# A nanobody against a Zobellviridae gamma-glutamylcyclotransferase

The target is a gamma-glutamylcyclotransferase from unclassified Zobellviridae: MHKLIAVYGSLREGLHNHCVLNGAEKVGNTIIKGWDMFSLGGFPYVLKGEGDVVIEVYKVDNSDTLEDLDCLEGYPTFYDRVDDLDTEFGKASMYFMHNHYTVGNPAVESGDWFDYTTNGGR

The starting nanobody is: EVQLLESGGGLVQPGGSLRLSCAASGRTDSIYIIGWFRQAPGKGREFVATIDVSNGGTYYGDSVKGRFTISRDNSKNTAYLQMNSLRAEDTAVYYCAALAADVTSSGIEGLRTYWGQGTQVTVSS

This is the structural model for those sequences.
Amino acid sequence: MHKLIAVYGSLREGLHNHCVLNGAEKVGNTIIKGWDMFSLGGFPYVLKGEGDVVIEVYKVDNSDTLEDLDCLEGYPTFYDRVDDLDTEFGKASMYFMHNHYTVGNPAVESGDWFDYTTNGGR
Amino acid sequence: EVQLLESGGGLVQPGGSLRLSCAASGRTDSIYIIGWFRQAPGKGREFVATIDVSNGGTYYGDSVKGRFTISRDNSKNTAYLQMNSLRAEDTAVYYCAALAADVTSSGIEGLRTYWGQGTQVTVSS
Repeated sequence: MHKLIAVYGSLREGLHNHCVLNGAEKVGNTIIKGWDMFSLGGFPYVLKGEGDVVIEVYKVDNSDTLEDLDCLEGYPTFYDRVDDLDTEFGKASMYFMHNHYTVGNPAVESGDWFDYTTNGGR
Repeated sequence: EVQLLESGGGLVQPGGSLRLSCAASGRTDSIYIIGWFRQAPGKGREFVATIDVSNGGTYYGDSVKGRFTISRDNSKNTAYLQMNSLRAEDTAVYYCAALAADVTSSGIEGLRTYWGQGTQVTVSS
């Protein structure tokens, strides 16, 4: 079981759901490769692919916070979780869409949900 | 909150057809994805089919592709699963599921999965 959580969407610092992390220590920001980001409108998702995704990494020790994250992300039904994502901060867990449960949604070409939602980015 | 109610299950012979319905109520305008999962006795829950509410795109599990068709009537907030060429291995409880935006008791908006109660499909001679 891994304590590091990589977040790319509404849980990011400055976005609406950040408080669900319950004050967890931010380890850093980085970019991961091999993932494509899309928008559901109010929330993003990522699929395995060839793009880049901007993530923030948090150290989460609290089992209640981990359960809240699973619920918030619709895990394990529509979202899955990888628990061995390589980052410069160590192995992290990240929620992603395991299957292509939906198609035709707008791509977030930058892979940066914060920029997409706050600055009119692409 | 979203409520889902399945109907249309029953007993059918191999090679037969059955149409399942999933009626959604409550905050139906917050649904992003609606679909079907199934669980056979002694097995884990298996993905069957989904439909994207906004654009109508569909996706199918490999075991049902070409035999099952998911569709939706937007005016009725109802998703349908047309199951053709049924086989014994299709025997399962079929659950409707939806991915929707909803607000937690603490006021936080998140994505939640809602489930129906399930409807039994039995394929037997």

The target site combines helical residues, including Asn17, Cys19 and Leu72, with loops carrying Leu40, Phe43, Thr77 to Tyr79, and Met97 to Asn105. It offers both hydrophobic surfaces and hydrogen-bond partners. All structures and changes in binding described here come from calculation, not experiment.

Numbering runs sequentially along each chain, without an antibody scheme. Mutations and spelled-out residues belong to the binder, while three-letter names denote target residues. Each round modifies the incumbent, the best design so far.

Round 1. Changing isoleucine 33 to asparagine, threonine 50 to tryptophan and alanine 98 to isoleucine is predicted to impair binding. Isoleucine 33 originally rests against Phe78, Met97 and Thr102, while threonine 50 hydrogen-bonds to the Tyr101 backbone. The variant cannot be placed reliably, so lost hydrophobic contact and added bulk are only possible causes.

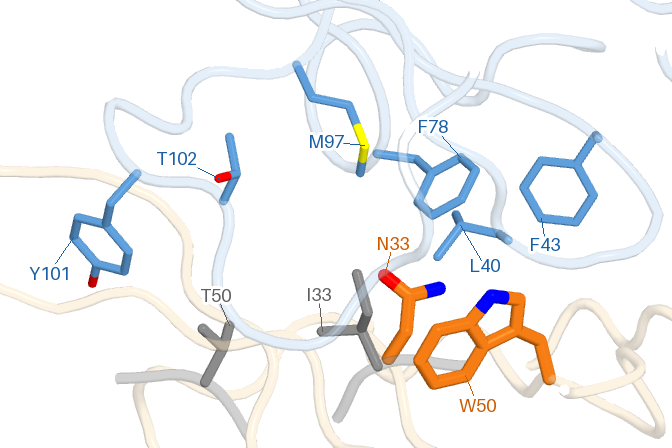
Isoleucine 33 to asparagine and threonine 50 to tryptophan near Phe78 and Tyr101, with old side chains gray, new ones orange and target residues blue. These views use one predicted model apiece and draw its polar contacts as dashes; a bond that most other predictions lack is treated as absent in the text.

Round 2. Threonine 50 to lysine, alanine 98 to glycine, glutamate 109 to aspartate and glycine 110 to valine leave predicted binding about level. The lysine trades Tyr101 for hydrogen bonds with His98, Asn99 and His100, the aspartate shifts from Phe43 to His16, and the valine meets Leu72. Aspartate 52 loses its bond to Thr102. Gains and losses may cancel, and the starting design stays.

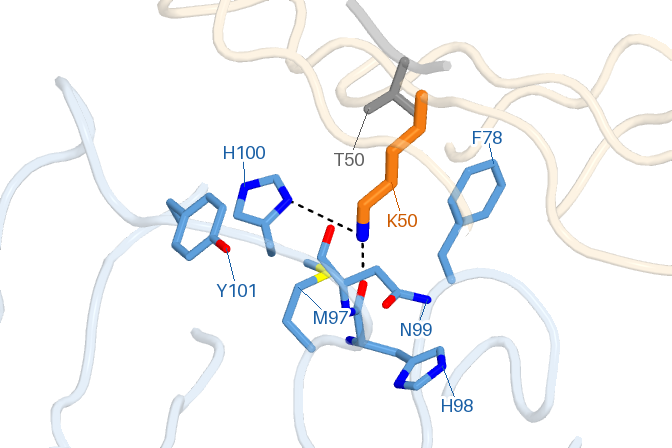
Threonine 50 to lysine beside His98, Asn99, His100 and Tyr101.

Round 3. The calculation disfavors tyrosine 32 to isoleucine, leucine 99 to arginine, alanine 101 to serine and glutamate 109 to aspartate. In the incumbent, tyrosine 32 covers Leu40 and Phe43, and leucine 99 lies against Phe78. No dependable structure emerges, but a charge may suit that hydrophobic surface poorly.

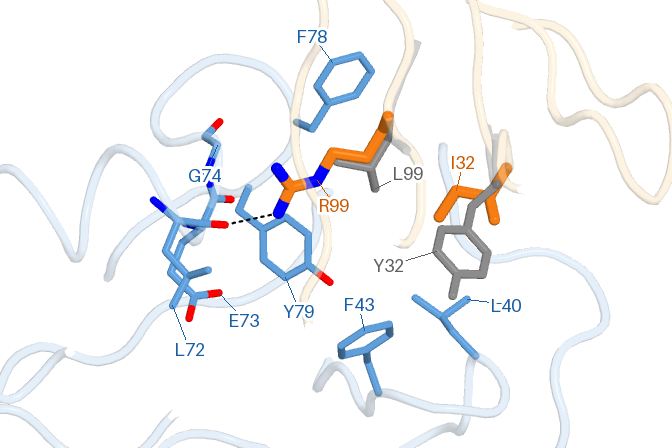
Leucine 99 to arginine and tyrosine 32 to isoleucine near Leu40, Phe43 and Phe78.

Round 4. Isoleucine 33 to methionine, aspartate 52 to glutamate, tyrosine 59 to glycine and leucine 111 to proline make little computed difference. Methionine keeps isoleucine's partners, and glutamate bonds to Val103 and Asn105. Against this, glycine nearly releases His100, while proline, lacking an amide hydrogen, loses the backbone bond to Leu72 and also leaves Tyr79. None is kept.

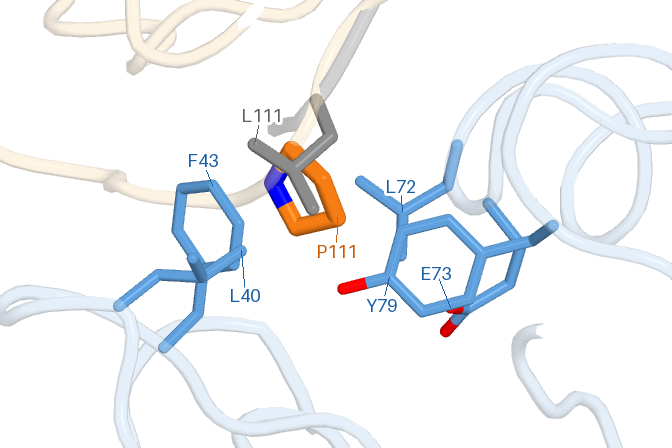
Leucine 111 to proline among Phe43, Leu72 and Tyr79.

Round 5. Isoleucine 33 to alanine, alone, underperforms in silico. The new contacts are uncertain, but a methyl group is probably too short to span Phe78, Met97 and Thr102 as isoleucine and methionine do.

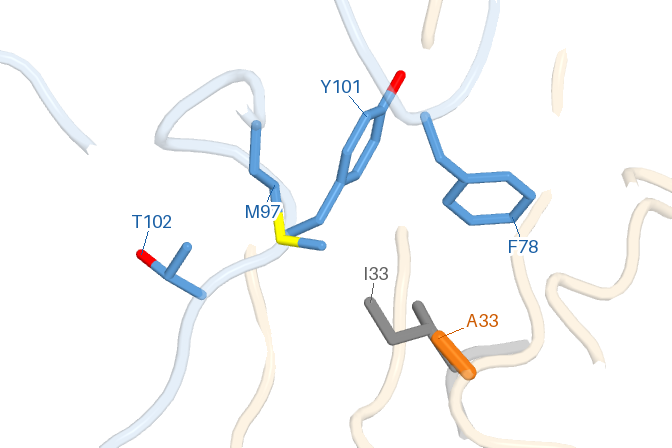
Isoleucine 33 to alanine beside Phe78, Met97 and Thr102.

Round 6. With tyrosine 59 to serine, leucine 99 to proline and isoleucine 108 to tyrosine, the nanobody is less likely to bind, by the model. The original residues contact His100, Phe78 and the Cys19–Val20 pair, respectively. Proline might distort CDR3, the third binding loop, though without a trustworthy structure the cause stays open.

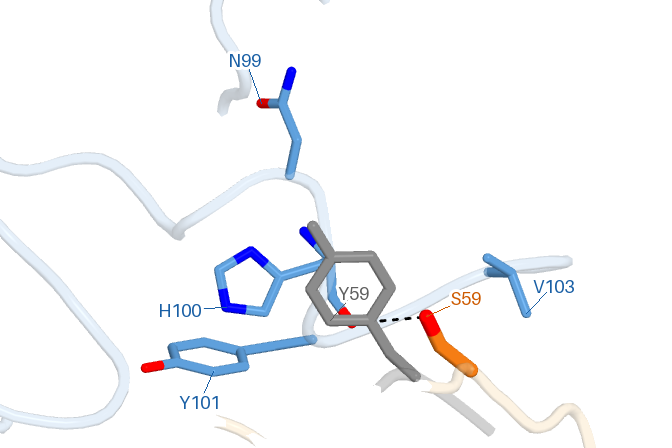
Tyrosine 59 to serine near Asn99 and His100.

Round 7. Alanine 98 to glycine, isoleucine 108 to leucine, glycine 110 to isoleucine and threonine 113 to aspartate are predicted to improve binding. Isoleucine 110 lays a hydrophobic side chain on Leu72, which glycine only grazed. Aspartate 113 and tryptophan 115 gain hydrogen bonds to Thr77, and tyrosine 59 gains one to Asn99. Leucine 108 keeps Cys19 but leaves Val20, and position 98 still just brushes Phe78. Credit cannot be divided, and all four mutations enter the incumbent.

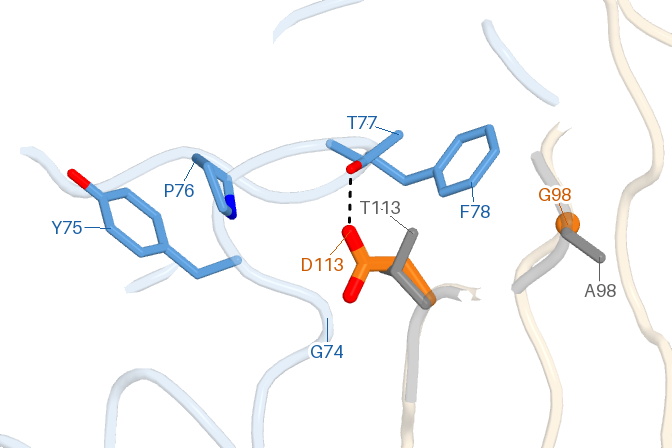
Threonine 113 to aspartate and alanine 98 to glycine near Thr77 and Phe78.

Round 8. Aspartate 52 to phenylalanine, glycine 98 to threonine and aspartate 113 to leucine are computed to be strongly unfavorable. Aspartate 52 hydrogen-bonds to Thr102 and Asn105, and aspartate 113 to Thr77. The variant's placement is unresolved, but hydrocarbon side chains cannot make those bonds, which may explain the drop.

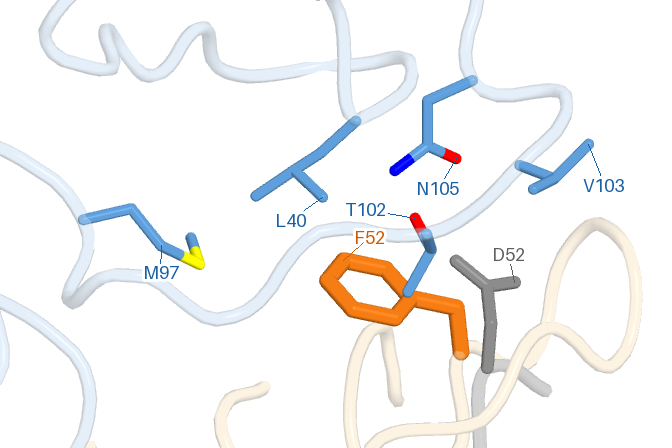
Aspartate 52 to phenylalanine near Thr102 and Asn105.

Round 9. A variant combining isoleucine 33 to valine, glycine 57 to methionine, tyrosine 59 to histidine and aspartate 113 to histidine underperforms badly in silico. It puts at risk packing on Phe78 and hydrogen bonds to Asn99 and Thr77. The model settles on no complex that could show which matters most.

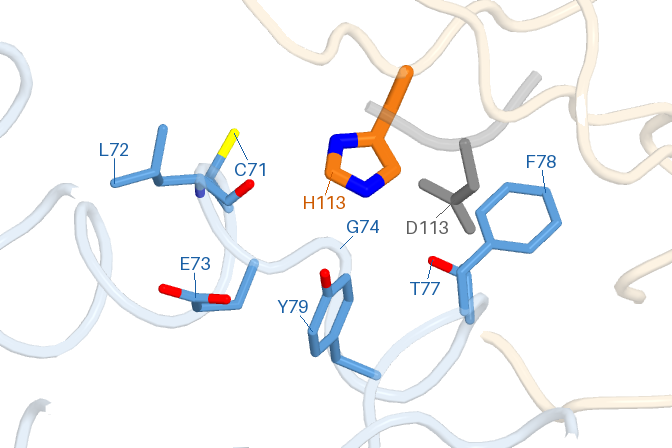
Aspartate 113 to histidine beside Thr77 and Phe78.

Round 10. The calculation favors aspartate 52 to threonine, valine 103 to isoleucine and glutamate 109 to proline. Threonine keeps the Thr102 bond and exchanges Asn105 for the Val103 backbone. Proline retains the backbone bond to Asn17 and leans on His16 instead of Phe43, perhaps also stiffening CDR3. Binder position 103 has no consistent contact before or after. All three carry forward.

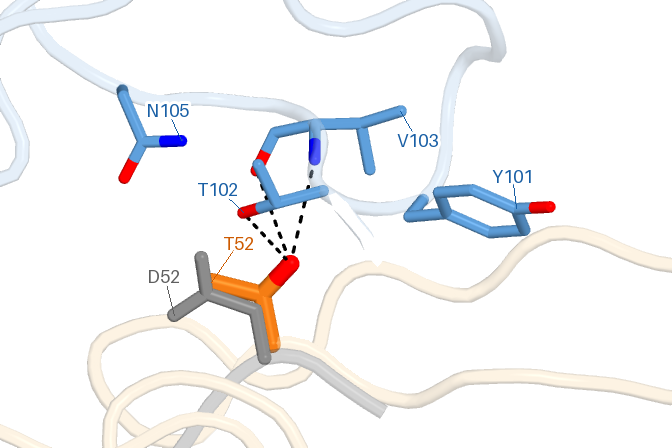
Aspartate 52 to threonine beside Thr102, Val103 and Asn105.

Round 11. Tyrosine 32 to lysine, glycine 57 to asparagine, glycine 98 to leucine and aspartate 113 to tyrosine make binding far less likely, by the model. Tyrosine 32 had covered Leu40, and aspartate 113 had bonded to Thr77. Larger residues at 98 and 113 could crowd Phe78, although no reliable geometry confirms this.

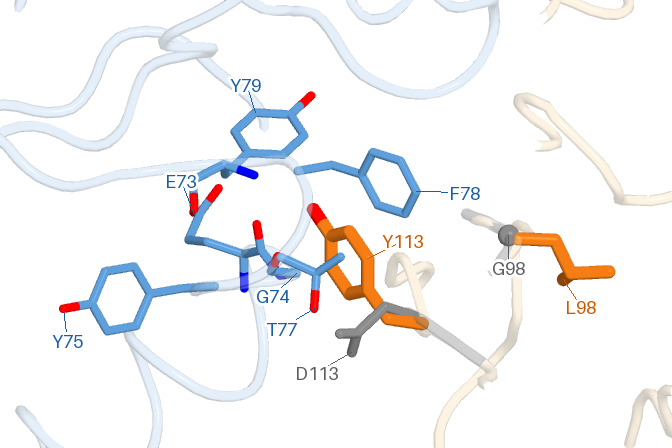
Aspartate 113 to tyrosine and glycine 98 to leucine, overlaid on the incumbent's pose near Thr77 and Phe78.

Round 12. Alanine 101 to valine outperforms the incumbent in silico. Alanine scarcely reaches Phe43, whereas valine's extra methyl groups bring it against the ring. Because the mutation stands alone, the gain belongs to it, probably through hydrophobic packing. It joins the incumbent.

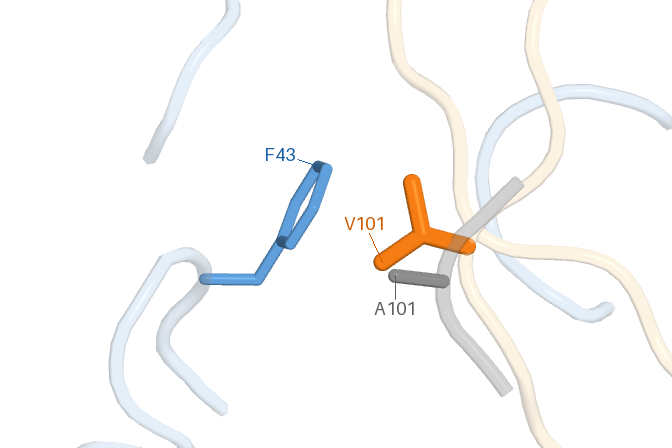
Alanine 101 to valine beside Phe43.

Round 13. Threonine 50 to proline, threonine 58 to leucine, leucine 111 to isoleucine and aspartate 113 to asparagine are predicted to impair binding severely. Leucine 111 sits against Phe43 and Tyr79 while its backbone pairs with Leu72 and Gly74. Branching nearer the backbone might disturb this, and bonds from positions 50 and 113 to Tyr101 and Thr77 are also at stake. The new arrangement is undetermined.

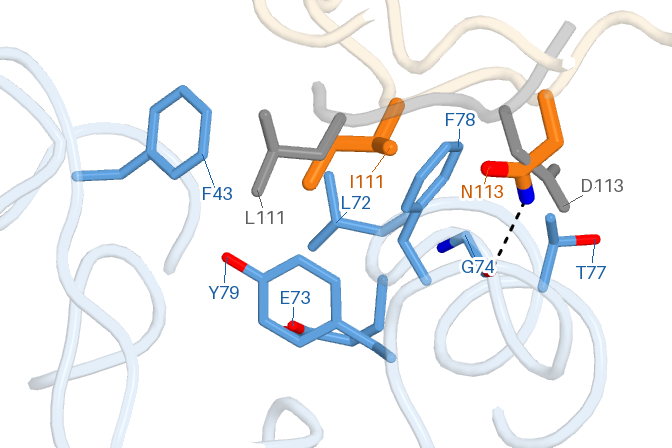
Leucine 111 to isoleucine and aspartate 113 to asparagine near Phe43, Thr77 and Tyr79.

Round 14. Leucine 99 to tyrosine is strongly disfavored by the calculation. Leucine nestles against Phe78, and the variant yields no convincing complex. A larger, more polar ring may not fit here, consistent with the setbacks in rounds that included arginine or proline at this position.

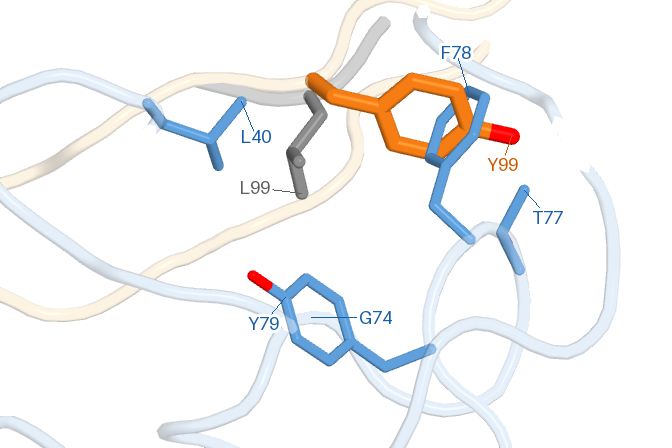
Leucine 99 to tyrosine, overlaid on the incumbent's pose near Phe78 and Tyr79.

Round 15. Together, tyrosine 32 to phenylalanine, isoleucine 33 to proline, threonine 52 to tyrosine and alanine 97 to proline are computed to be highly unfavorable. Both prolines replace residues touching Phe78 and may strain the backbone, while tyrosine may be too large for threonine's bonds to Thr102 and Val103. The modelled complex is too uncertain to tell.

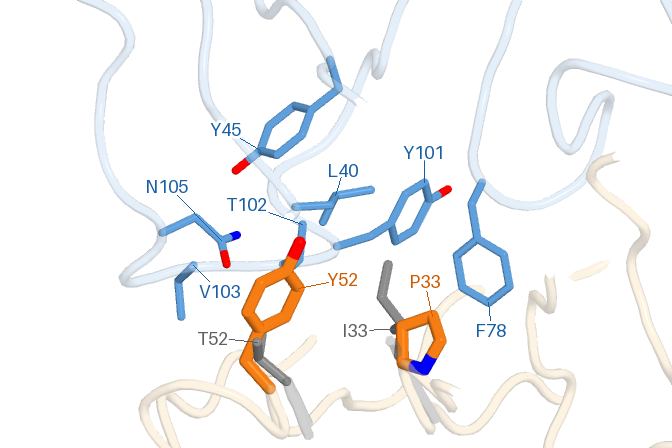
Threonine 52 to tyrosine and isoleucine 33 to proline, overlaid on the incumbent's pose near Phe78 and Thr102.

Round 16. Tyrosine 32 to valine, glycine 57 to alanine and leucine 108 to proline greatly underperform in silico. Shorter side chains could withdraw position 32 from Leu40 and Phe43, and position 108 from Cys19, though the new contacts cannot be established.

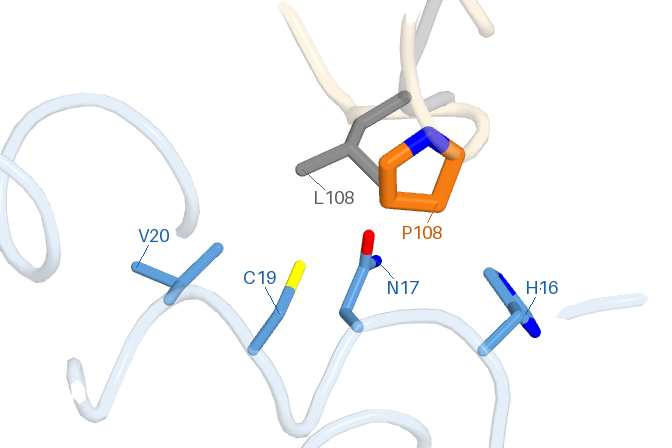
Leucine 108 to proline near Cys19 and Val20.

The best design combines the mutations of rounds 7, 10 and 12: EVQLLESGGGLVQPGGSLRLSCAASGRTDSIYIIGWFRQAPGKGREFVATITVSNGGTYYGDSVKGRFTISRDNSKNTAYLQMNSLRAEDTAVYYCAGLAVDITSSGLPILRDYWGQGTQVTVSS

It is predicted to bind far better than the starting nanobody, with moderate confidence in the modelled interface.

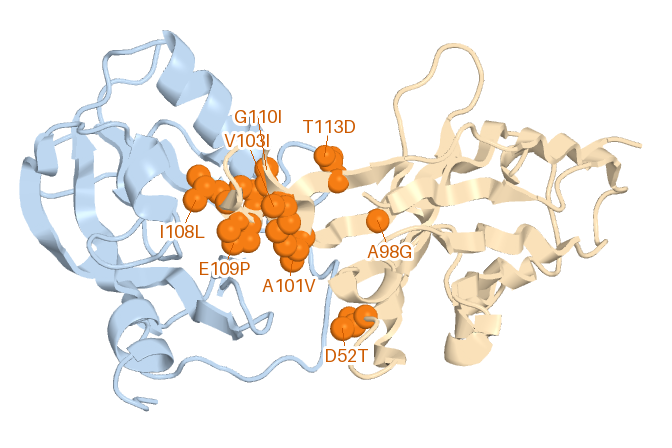
The final complex, with target pale blue, binder pale orange and side chains that differ from the start as orange spheres.

Against this target, the predictions favor closely fitted hydrophobic side chains around the two phenylalanines. Isoleucine 33 and leucine 99 meet Phe78, while tyrosine 32, valine 101 and leucine 111 meet Phe43. Single mutations support the choices at 33, 99 and 101, and the other preferences are inferred from combinations. Along CDR3, leucine 108, proline 109 and isoleucine 110 supply nonpolar contact with Cys19, His16 and Leu72.

Around this packing, the predictions favor compact hydrogen-bonding residues: threonines 50 and 52 toward Tyr101 to Val103, and aspartate 113 toward Thr77. They argue against shrinking position 33 or placing tyrosine at 99 and, less directly, against aromatic rings at 52, larger residues at 98, and replacing tyrosine 32 or aspartate 113.